# Nanobody substitutions against C-terminal processing peptidase-3

The target is C-terminal processing peptidase-3 from Asticcacaulis, possibly a single domain.

Target sequence: MMKSVYGAAAAAAFLTLAVPAFAECDAQQERMVGKAIADSVKADAESVSGPVRKAVVDLDRCEGGSSHFDTQFKVKAALANGKVVWVEGHARGVDDQIDSIQYRQASPELVALVRGTALASR

Starting nanobody, numbered sequentially: EVQLLESGGGEVQPGGSLRLSCAASGFTFSDYFMSWYRQAPGKQREWVSTIHPSGATLYAESVKGRFTISRDNAKNTLYLQMSSLRAEDTAVYYCATFRITVRGLSITIDRYWGQGTLVTVKP

Backbone model:
């Protein structure tokens, strides 16, 4: 992933052909994409843990342009029991629609809930 | 191949009820978390409810007390009984499951969605 191979997939041999696909996200795109990612991650976390509050997203290396986006992210949120959880990952999509989302790392409590052991102990 | 097929959507008056079904195939249904999501026009998909392999259930605050998720493992079918419906429940409802791989703190989620069934609650 990394990035950069896709962003630079048209590397030296095709620089002039690949340029229009990606540019740095502008402020409007960052807000739209950030909300989409926060909502999506919130929904995924809720599907495992129940209601989640105050999901906040931080985007890193957001690449955009036309309507496409490719970004790293971190989302932090509060579970109903007050504990704070987080996920870090990567997302791609179009406008506000996420086509691909991957979670590279998550807080230990969220990992335990995903494995089902924390839910069985409830 | 994982397949999820939703049905049971339709038009209903406020305060009414609907029962959604999701027929599942291509995986061992009883081993998987099953969820309902919904997407209203102009919004991202939002989580509605989950039922775990153990039978434990979770609900979004906006639907708690009004919606009931259930599953029939013998029929590979997921259900959502919706009652006391409101205009804000209007959305396309999606059946979903996940294949989740955990390694240390890393989580990989492969998502599988149905095509959705439309629920319209008249204003």
């Amino acid at each position: 992933m990394m990035k950069s191979v896709y962003g630079a997939a048209a590397a030296a041999a095709f620089l002039t052909l690949a340029v229009p696909a990606f540019a740095e996200c502008d402020a409007q795109q960052e807000r739209m994409v950030g909300k989409a990612i926060a909502d999506s991650v919130k929904a995924d976390a809720e599907s495992v843990s129940g209601p989640v509050r105050k999901a906040v997203v931080d985007l890193d290396r957001c690449e955009g342009g036309s309507s496409h986006f490719d970004t790293q992210f971190k989302v932090k949120a509060a579970l109903a029991n007050g504990k704070v959880v987080w996920v870090e990952g990567h997302a791609r999509g179009v406008d506000d629609q996420i086509d691909s989302i991957q979670y590279r790392q998550a807080s230990p409590e969220l990992v335990a809930l995903v494995r089902g052991t924390a839910l069985a102990s409830r | 191949e994982v397949q999820l097929l939703e049905s049971g959507g339709g038009e209903v008056q406020p305060g009414g009820s609907l029962r959604l079904s999701c027929a599942a195939s291509g995986f061992t249904f009883s081993d998987y978390f099953m969820s309902w999501y919904r997407q209203a026009p102009g919004k991202q998909r939002e989580w509605v409810s989950t039922i775990h392999p153990s039978g434990a259930t979770l609900y979004a605050e906006s639907v708690k007390g009004r919606f009931t998720i259930s599953r029939d493992n013998a029929k590979n079918t997921l259900y959502l009984q919706m009652s006391s419906l409101r205009a804000e429940d209007t959305a396309v409802y999606y059946c979903a499951t996940f294949r989740i791989t955990v390694r240390g703190l890393s989580i990989t989620i492969d998502r599988y969605w149905g095509q959705g069934t439309l629920v319209t609650v008249k204003p």

All structures and binding effects here are computed predictions, not measurements.

## CDR2 and the middle of CDR3

The first variant changes the binder's threonine 50 to leucine, glycine 104 to valine and serine 106 to aspartate. Thr50 and Ser106 hydrogen-bond to the target backbone at Ser47 and Arg104, respectively; Gly104 grazes target Val111 and Arg115. With these substitutions in place, predicted engagement is far worse than at the start. No reliable pose emerges, so lost hydrogen bonds are only a possible cause.

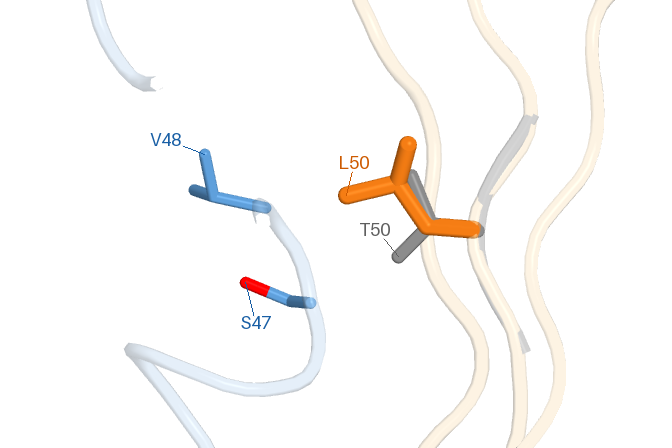
Threonine 50 to leucine, overlaid near target Ser47 and Val48, with the old side chain gray, the new orange and the target blue. Here and below, any dashes link polar atoms that lie close in one sampled model; only those that persist from model to model count as bonds in the text.

Next comes tyrosine 59 to isoleucine, where the tyrosine brushes target Pro51. This variant should bind more tightly, by prediction, and replaces the start as the working design. Isoleucine makes the same marginal contact, leaving the gain unexplained.

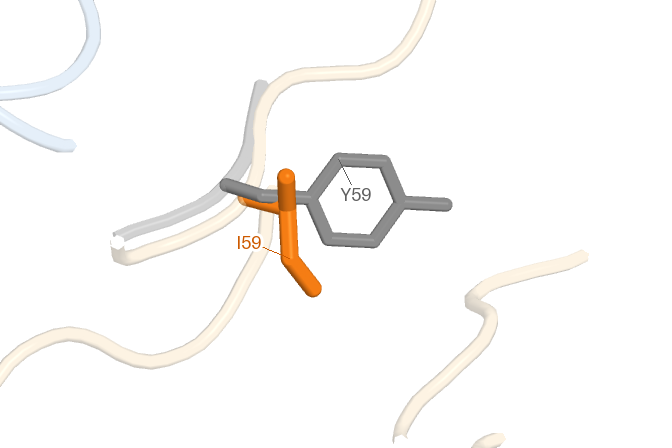
Tyrosine 59 to isoleucine, with no target residue close enough to draw.

Leucine 58 to asparagine accompanies threonine 101 to asparagine. Leu58 rests against target Val48, Ser49 and Gly50; Thr101 has no lasting contact. Introduce both and you get improved predicted binding, so both are kept. Asn58 meets target Ser47, and binder His52 and Gly104 gain hydrogen bonds to target Ser47 and Arg115, perhaps outweighing packing lost elsewhere.

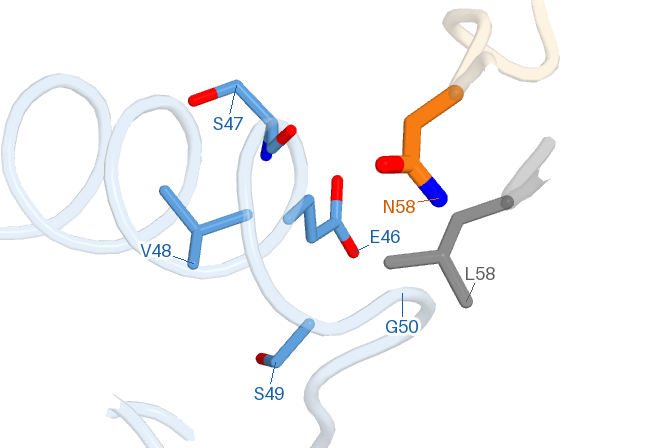
Leucine 58 to asparagine beside target Glu46 through Gly50.

Leucine 105 to aspartate alters a residue that lies against target Pro108 and Val111 and shares a backbone hydrogen bond with target Ala106. With aspartate in place, modelled engagement is far worse than for the working design. The pose is uncertain, but burying charge against this nonpolar patch is probably costly.

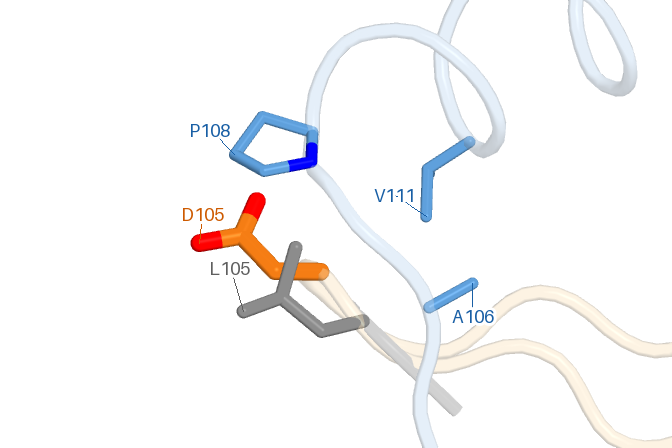
Leucine 105 to aspartate near target Ala106, Pro108 and Val111.

Another variant combines threonine 50 to asparagine, asparagine 58 to tyrosine and serine 106 to glutamate. Thr50 and Asn58 touch target Ser47, while Ser106 bonds to target Arg104. It is expected to bind far less tightly than the working design. Without a dependable pose, no single cause can be identified.

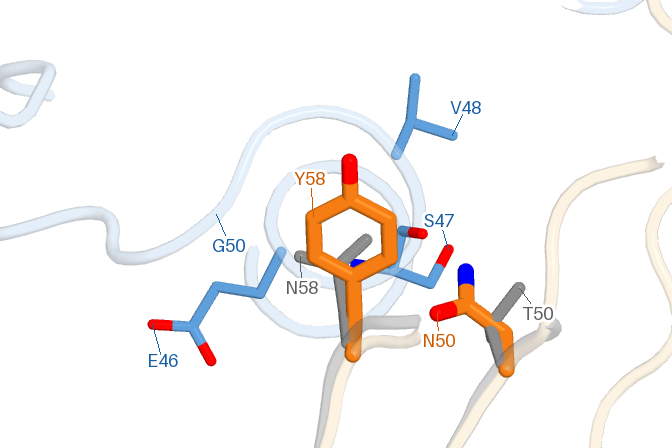
Asparagine 58 to tyrosine and threonine 50 to asparagine, overlaid near target Glu46, Ser47, Val48 and Gly50.

## CDR3 along the target strand

Isoleucine 59 to tyrosine, a reversion, comes with isoleucine 109 to tryptophan. Ile59 has no steady partner; Ile109 touches target Asp44 and Tyr103. Make both substitutions and predicted binding improves, giving a new working design. Trp109 also reaches target Val48, and binder Ile107 gains a backbone hydrogen bond with target Arg104, though some other CDR3 contacts disappear. The larger ring plausibly fills space between the target's helix and strand.

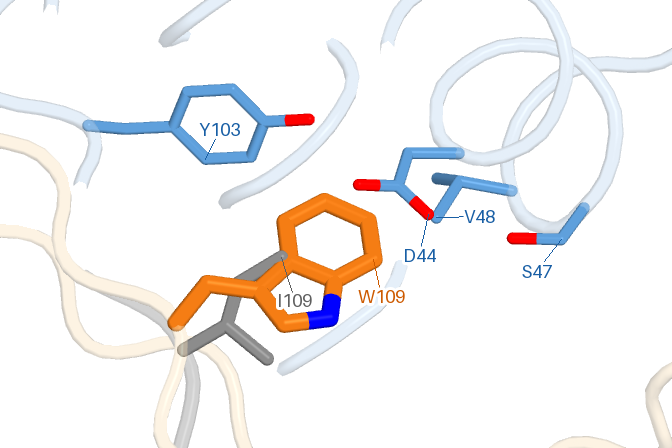
Isoleucine 109 to tryptophan among target Asp44, Ser47, Val48 and Tyr103.

Threonine 50 to proline is paired with isoleucine 107 to valine. Thr50 touches target Ser47, and Ile107 runs along target Arg104 through Ala106. With this pair, predicted engagement falls far below the working design's. No pose is trustworthy; proline may distort the backbone, or valine may leave a gap.

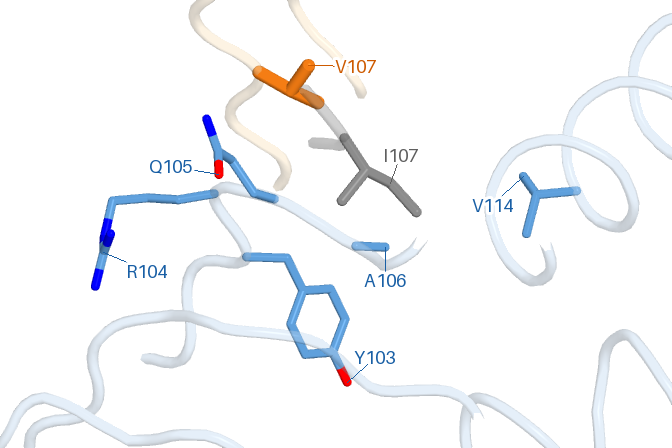
Isoleucine 107 to valine, overlaid near target Tyr103 through Ala106 and Val114.

Valine 102 to tryptophan and glycine 104 to leucine both concern target Val111 and Arg115, which Val102 presses against and Gly104 skims. This variant is predicted to bind far less tightly than the working design. Its placement is unresolved, and the added bulk may simply not fit.

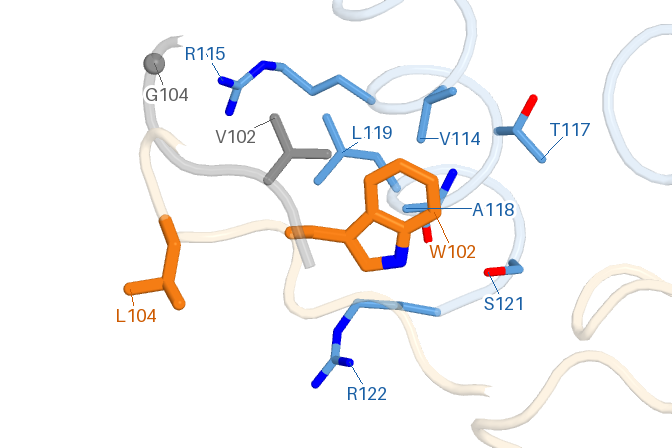
Valine 102 to tryptophan and glycine 104 to leucine, overlaid near target Val114, Arg115 and Leu119.

## CDR1 and the CDR3 contacts

The next substitutions are serine 30 to alanine, phenylalanine 33 to leucine and leucine 105 to isoleucine. Ser30 has no stable contact, Phe33 touches target Val48 and Thr117, and Leu105 meets target Ala106 and Pro108. Introduce them and you get better predicted binding; all three join the working design. Leu33 now contacts target Leu119, as does binder Ile100, while Ile105 keeps the leucine's contacts and adds target Gln105. The reshaped nonpolar side chains may fit more snugly.

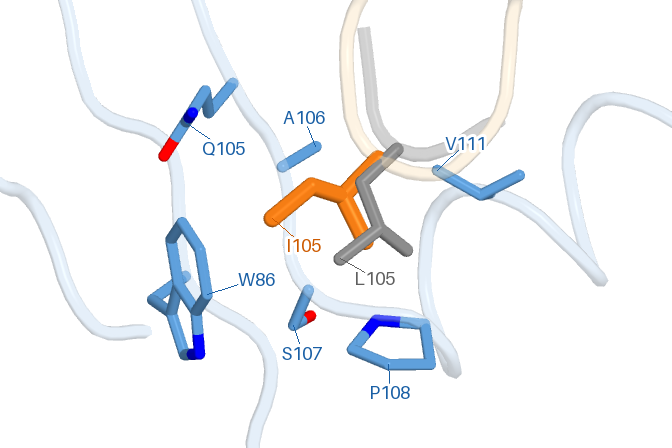
Leucine 105 to isoleucine near target Trp86, Gln105, Ala106 and Pro108.

Leucine 33 to phenylalanine and tryptophan 109 to isoleucine restore two starting residues. Leu33 touches target Leu119; Trp109 spans target Asp44, Val48, Tyr103 and Val114. With both reverted, modelled engagement is far worse than for the working design. Phe33 meets target Thr117 instead and Ile109 retains only target Tyr103, suggesting that lost packing matters.

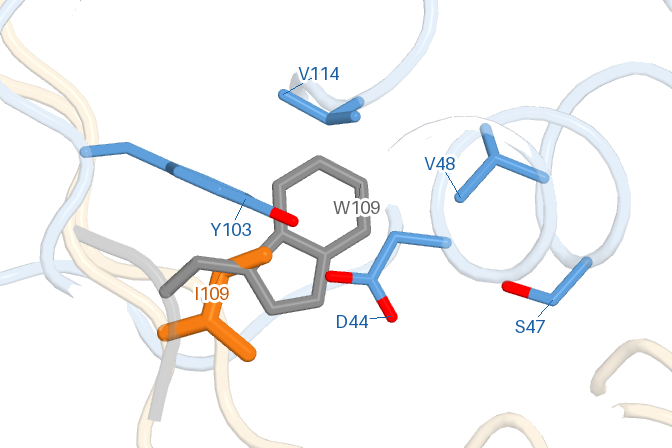
Tryptophan 109 to isoleucine among target Asp44, Val48, Tyr103 and Val114.

Isoleucine 100 to leucine joins tryptophan 109 to leucine. Ile100 contacts target Val114, Leu119 and Ser121, while Trp109 bridges the target's helices and strand. The variant is expected to bind far less tightly than the working design. The pose shifts: Leu100 moves to target Val111 and Arg115, and Leu109 to target Tyr103, Ala106 and Val114. These contacts apparently cannot replace those surrendered.

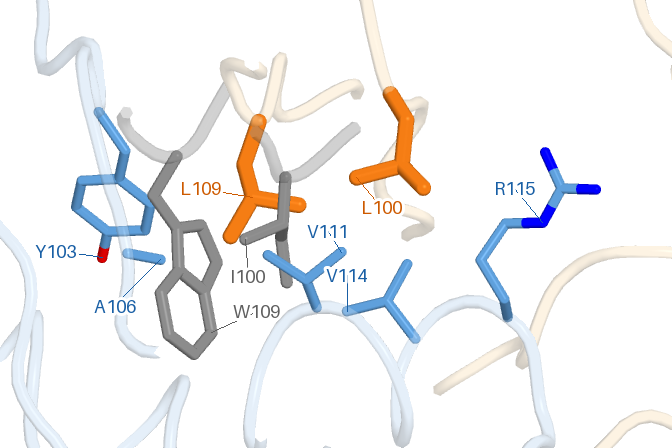
Tryptophan 109 to leucine and isoleucine 100 to leucine, overlaid in the new pose near target Tyr103, Ala106, Val111, Val114 and Arg115.

Leucine 33 to isoleucine comes with arginine 111 to lysine. Leu33 touches target Leu119; Arg111 forms a salt bridge with target Asp44 and hydrogen bonds to target Tyr103 and the Ile101 backbone. Introduce both and predicted binding declines sharply from the working design's, with no convincing pose. Lysine keeps the charge but may be unable to reach all of arginine's partners; isoleucine's different branching could also contribute.

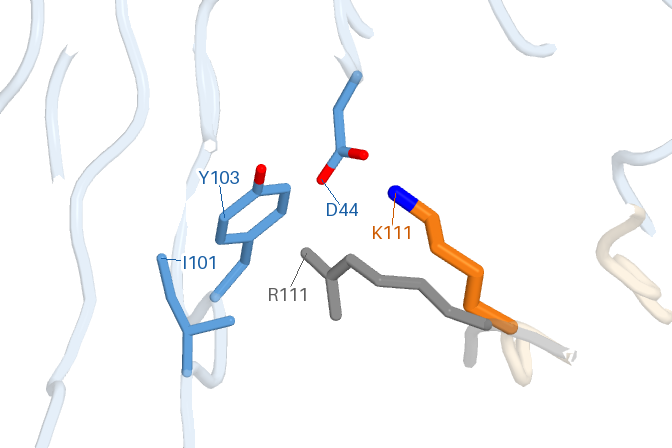
Arginine 111 to lysine, overlaid near target Asp44, Ile101 and Tyr103.

Leucine 33 to phenylalanine now appears alone, at the contact with target Leu119. With phenylalanine in place, predicted engagement is far worse than for the working design. The ring touches target Val48 and Thr117, while binder framework residues Tyr37 and Gln44 lose contacts. This isolates a preference for leucine, perhaps because the ring changes how the whole binder sits.

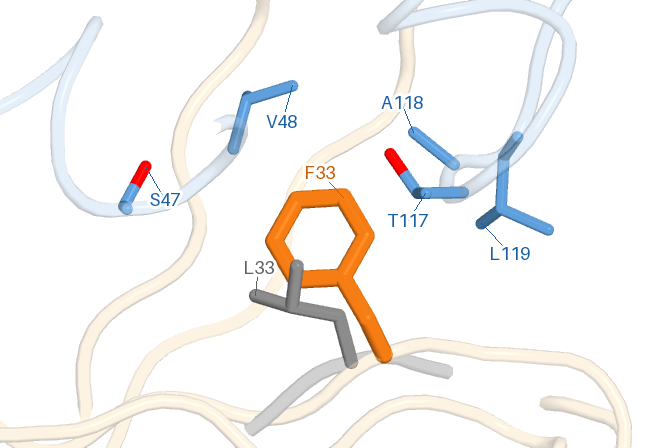
Leucine 33 to phenylalanine near target Val48, Thr117 and Leu119.

## Contacts across the three loops

Leucine 33 to glutamate, histidine 52 to valine and threonine 97 to phenylalanine come together. Leu33 meets target Leu119, His52 grazes target Val48 and Thr117, and Thr97 has no consistent target contact. This variant is predicted to bind far more weakly than the working design. It cannot be placed reliably; charge beside target Leu119 is one possible cause.

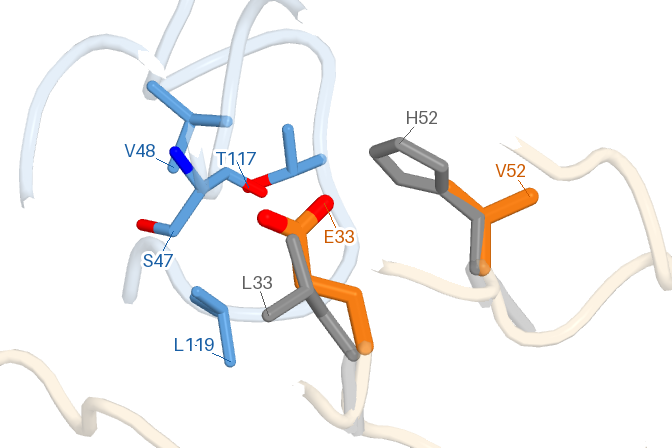
Leucine 33 to glutamate and histidine 52 to valine, overlaid near target Ser47, Val48, Thr117 and Leu119.

Proline 53 to methionine accompanies isoleucine 105 to lysine. Pro53 brushes target Ala118; Ile105 contacts target Gln105, Ala106 and Pro108. Make these substitutions and you get a large predicted decline from the working design, with no settled pose. As with aspartate, charge may suit position 105 poorly, although losing proline could also loosen CDR2.

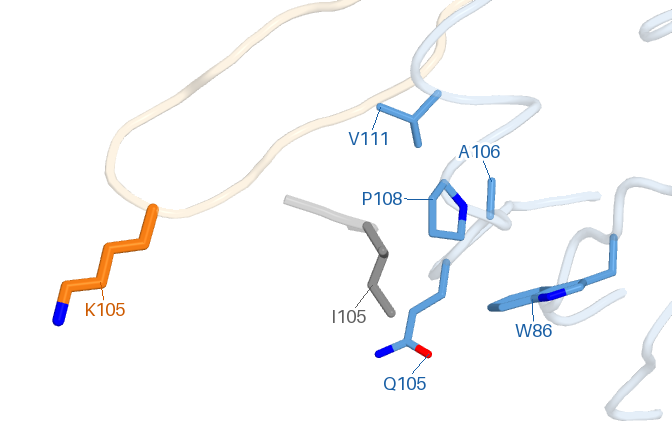
Isoleucine 105 to lysine, overlaid near target Trp86, Gln105, Ala106 and Pro108.

Tryptophan 109 to leucine, on its own, replaces the ring touching target Asp44, Val48, Tyr103 and Val114. With leucine there, modelled engagement is far worse than for the working design. Leu109 only skims target Tyr103, and contacts elsewhere disappear, suggesting that tryptophan steadies the wider interface.

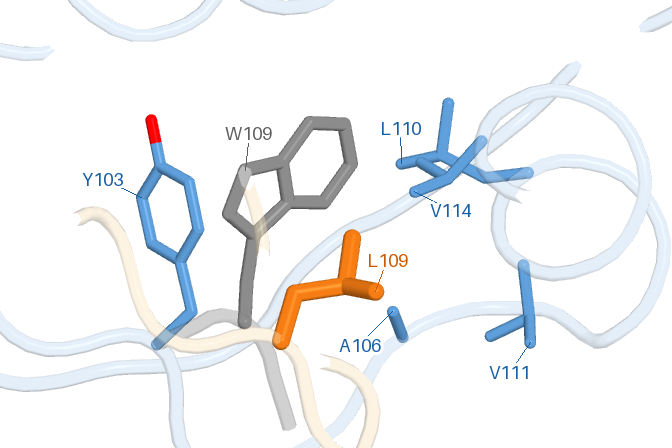
Tryptophan 109 to leucine, overlaid in the new pose near target Tyr103, Ala106 and Val114.

Aspartate 31 to serine is combined with threonine 50 to serine. Asp31 grazes target Ala118; Thr50 nestles against target Ser47 and hydrogen-bonds to its backbone. The variant is expected to bind far less tightly than the working design, and its pose is uncertain. Serine retains the hydroxyl, so threonine's methyl group may matter, but position 31 could equally be responsible.

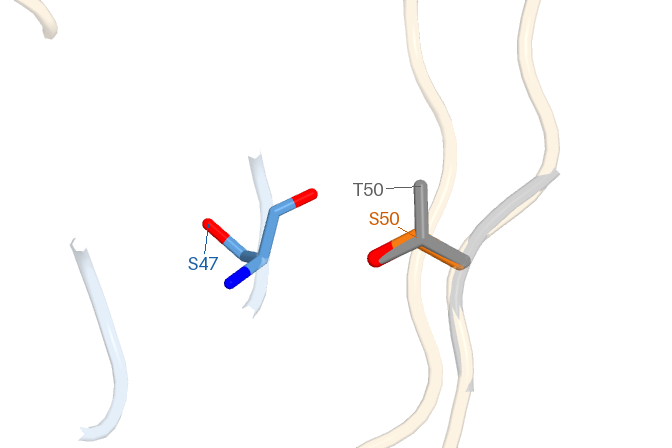
Threonine 50 to serine, overlaid beside target Ser47.

## The whole interface

The best design carries Ala30, Leu33, Asn58, Asn101, Ile105 and Trp109, with Tyr59 restored. It has a confidently modelled interface and is predicted to bind far better than the start.

Final sequence: EVQLLESGGGEVQPGGSLRLSCAASGFTFADYLMSWYRQAPGKQREWVSTIHPSGATNYAESVKGRFTISRDNAKNTLYLQMSSLRAEDTAVYYCATFRINVRGISITWDRYWGQGTLVTVKP

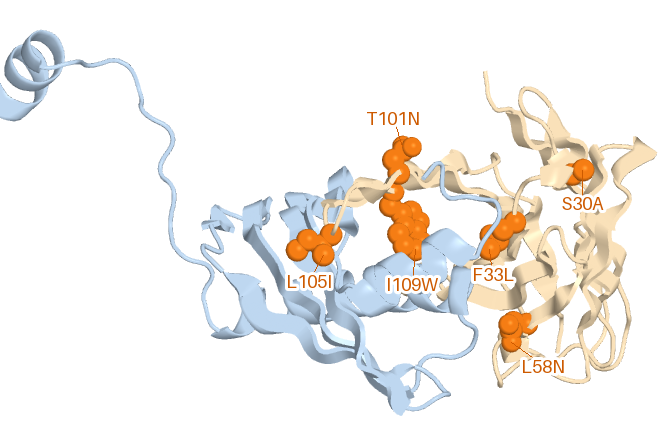
The final complex, with the target pale blue, the binder pale orange and side chains differing from the start as orange spheres.

The predictions favor a large aromatic at binder position 109, spanning target Asp44, Val48, Tyr103 and Val114; leucine at 33, against target Leu119; and a branched nonpolar residue at 105, beside target Pro108. Single substitutions support these preferences.

Less directly, they favor keeping the binder's Thr50 against target Ser47, its Arg111 paired with target Asp44, and its aliphatic Ile100, Val102 and Ile107. In the model, binder framework residues Tyr37, Gln44 and Trp47 also hold the target helix around Asp39 and Ala43.

They disfavor phenylalanine at 33, smaller aliphatic residues at 109 and charge at 105. Bulk at 102 and 104, acidic residues at 106 and replacements for Thr50 also look risky, though these appear only alongside other substitutions.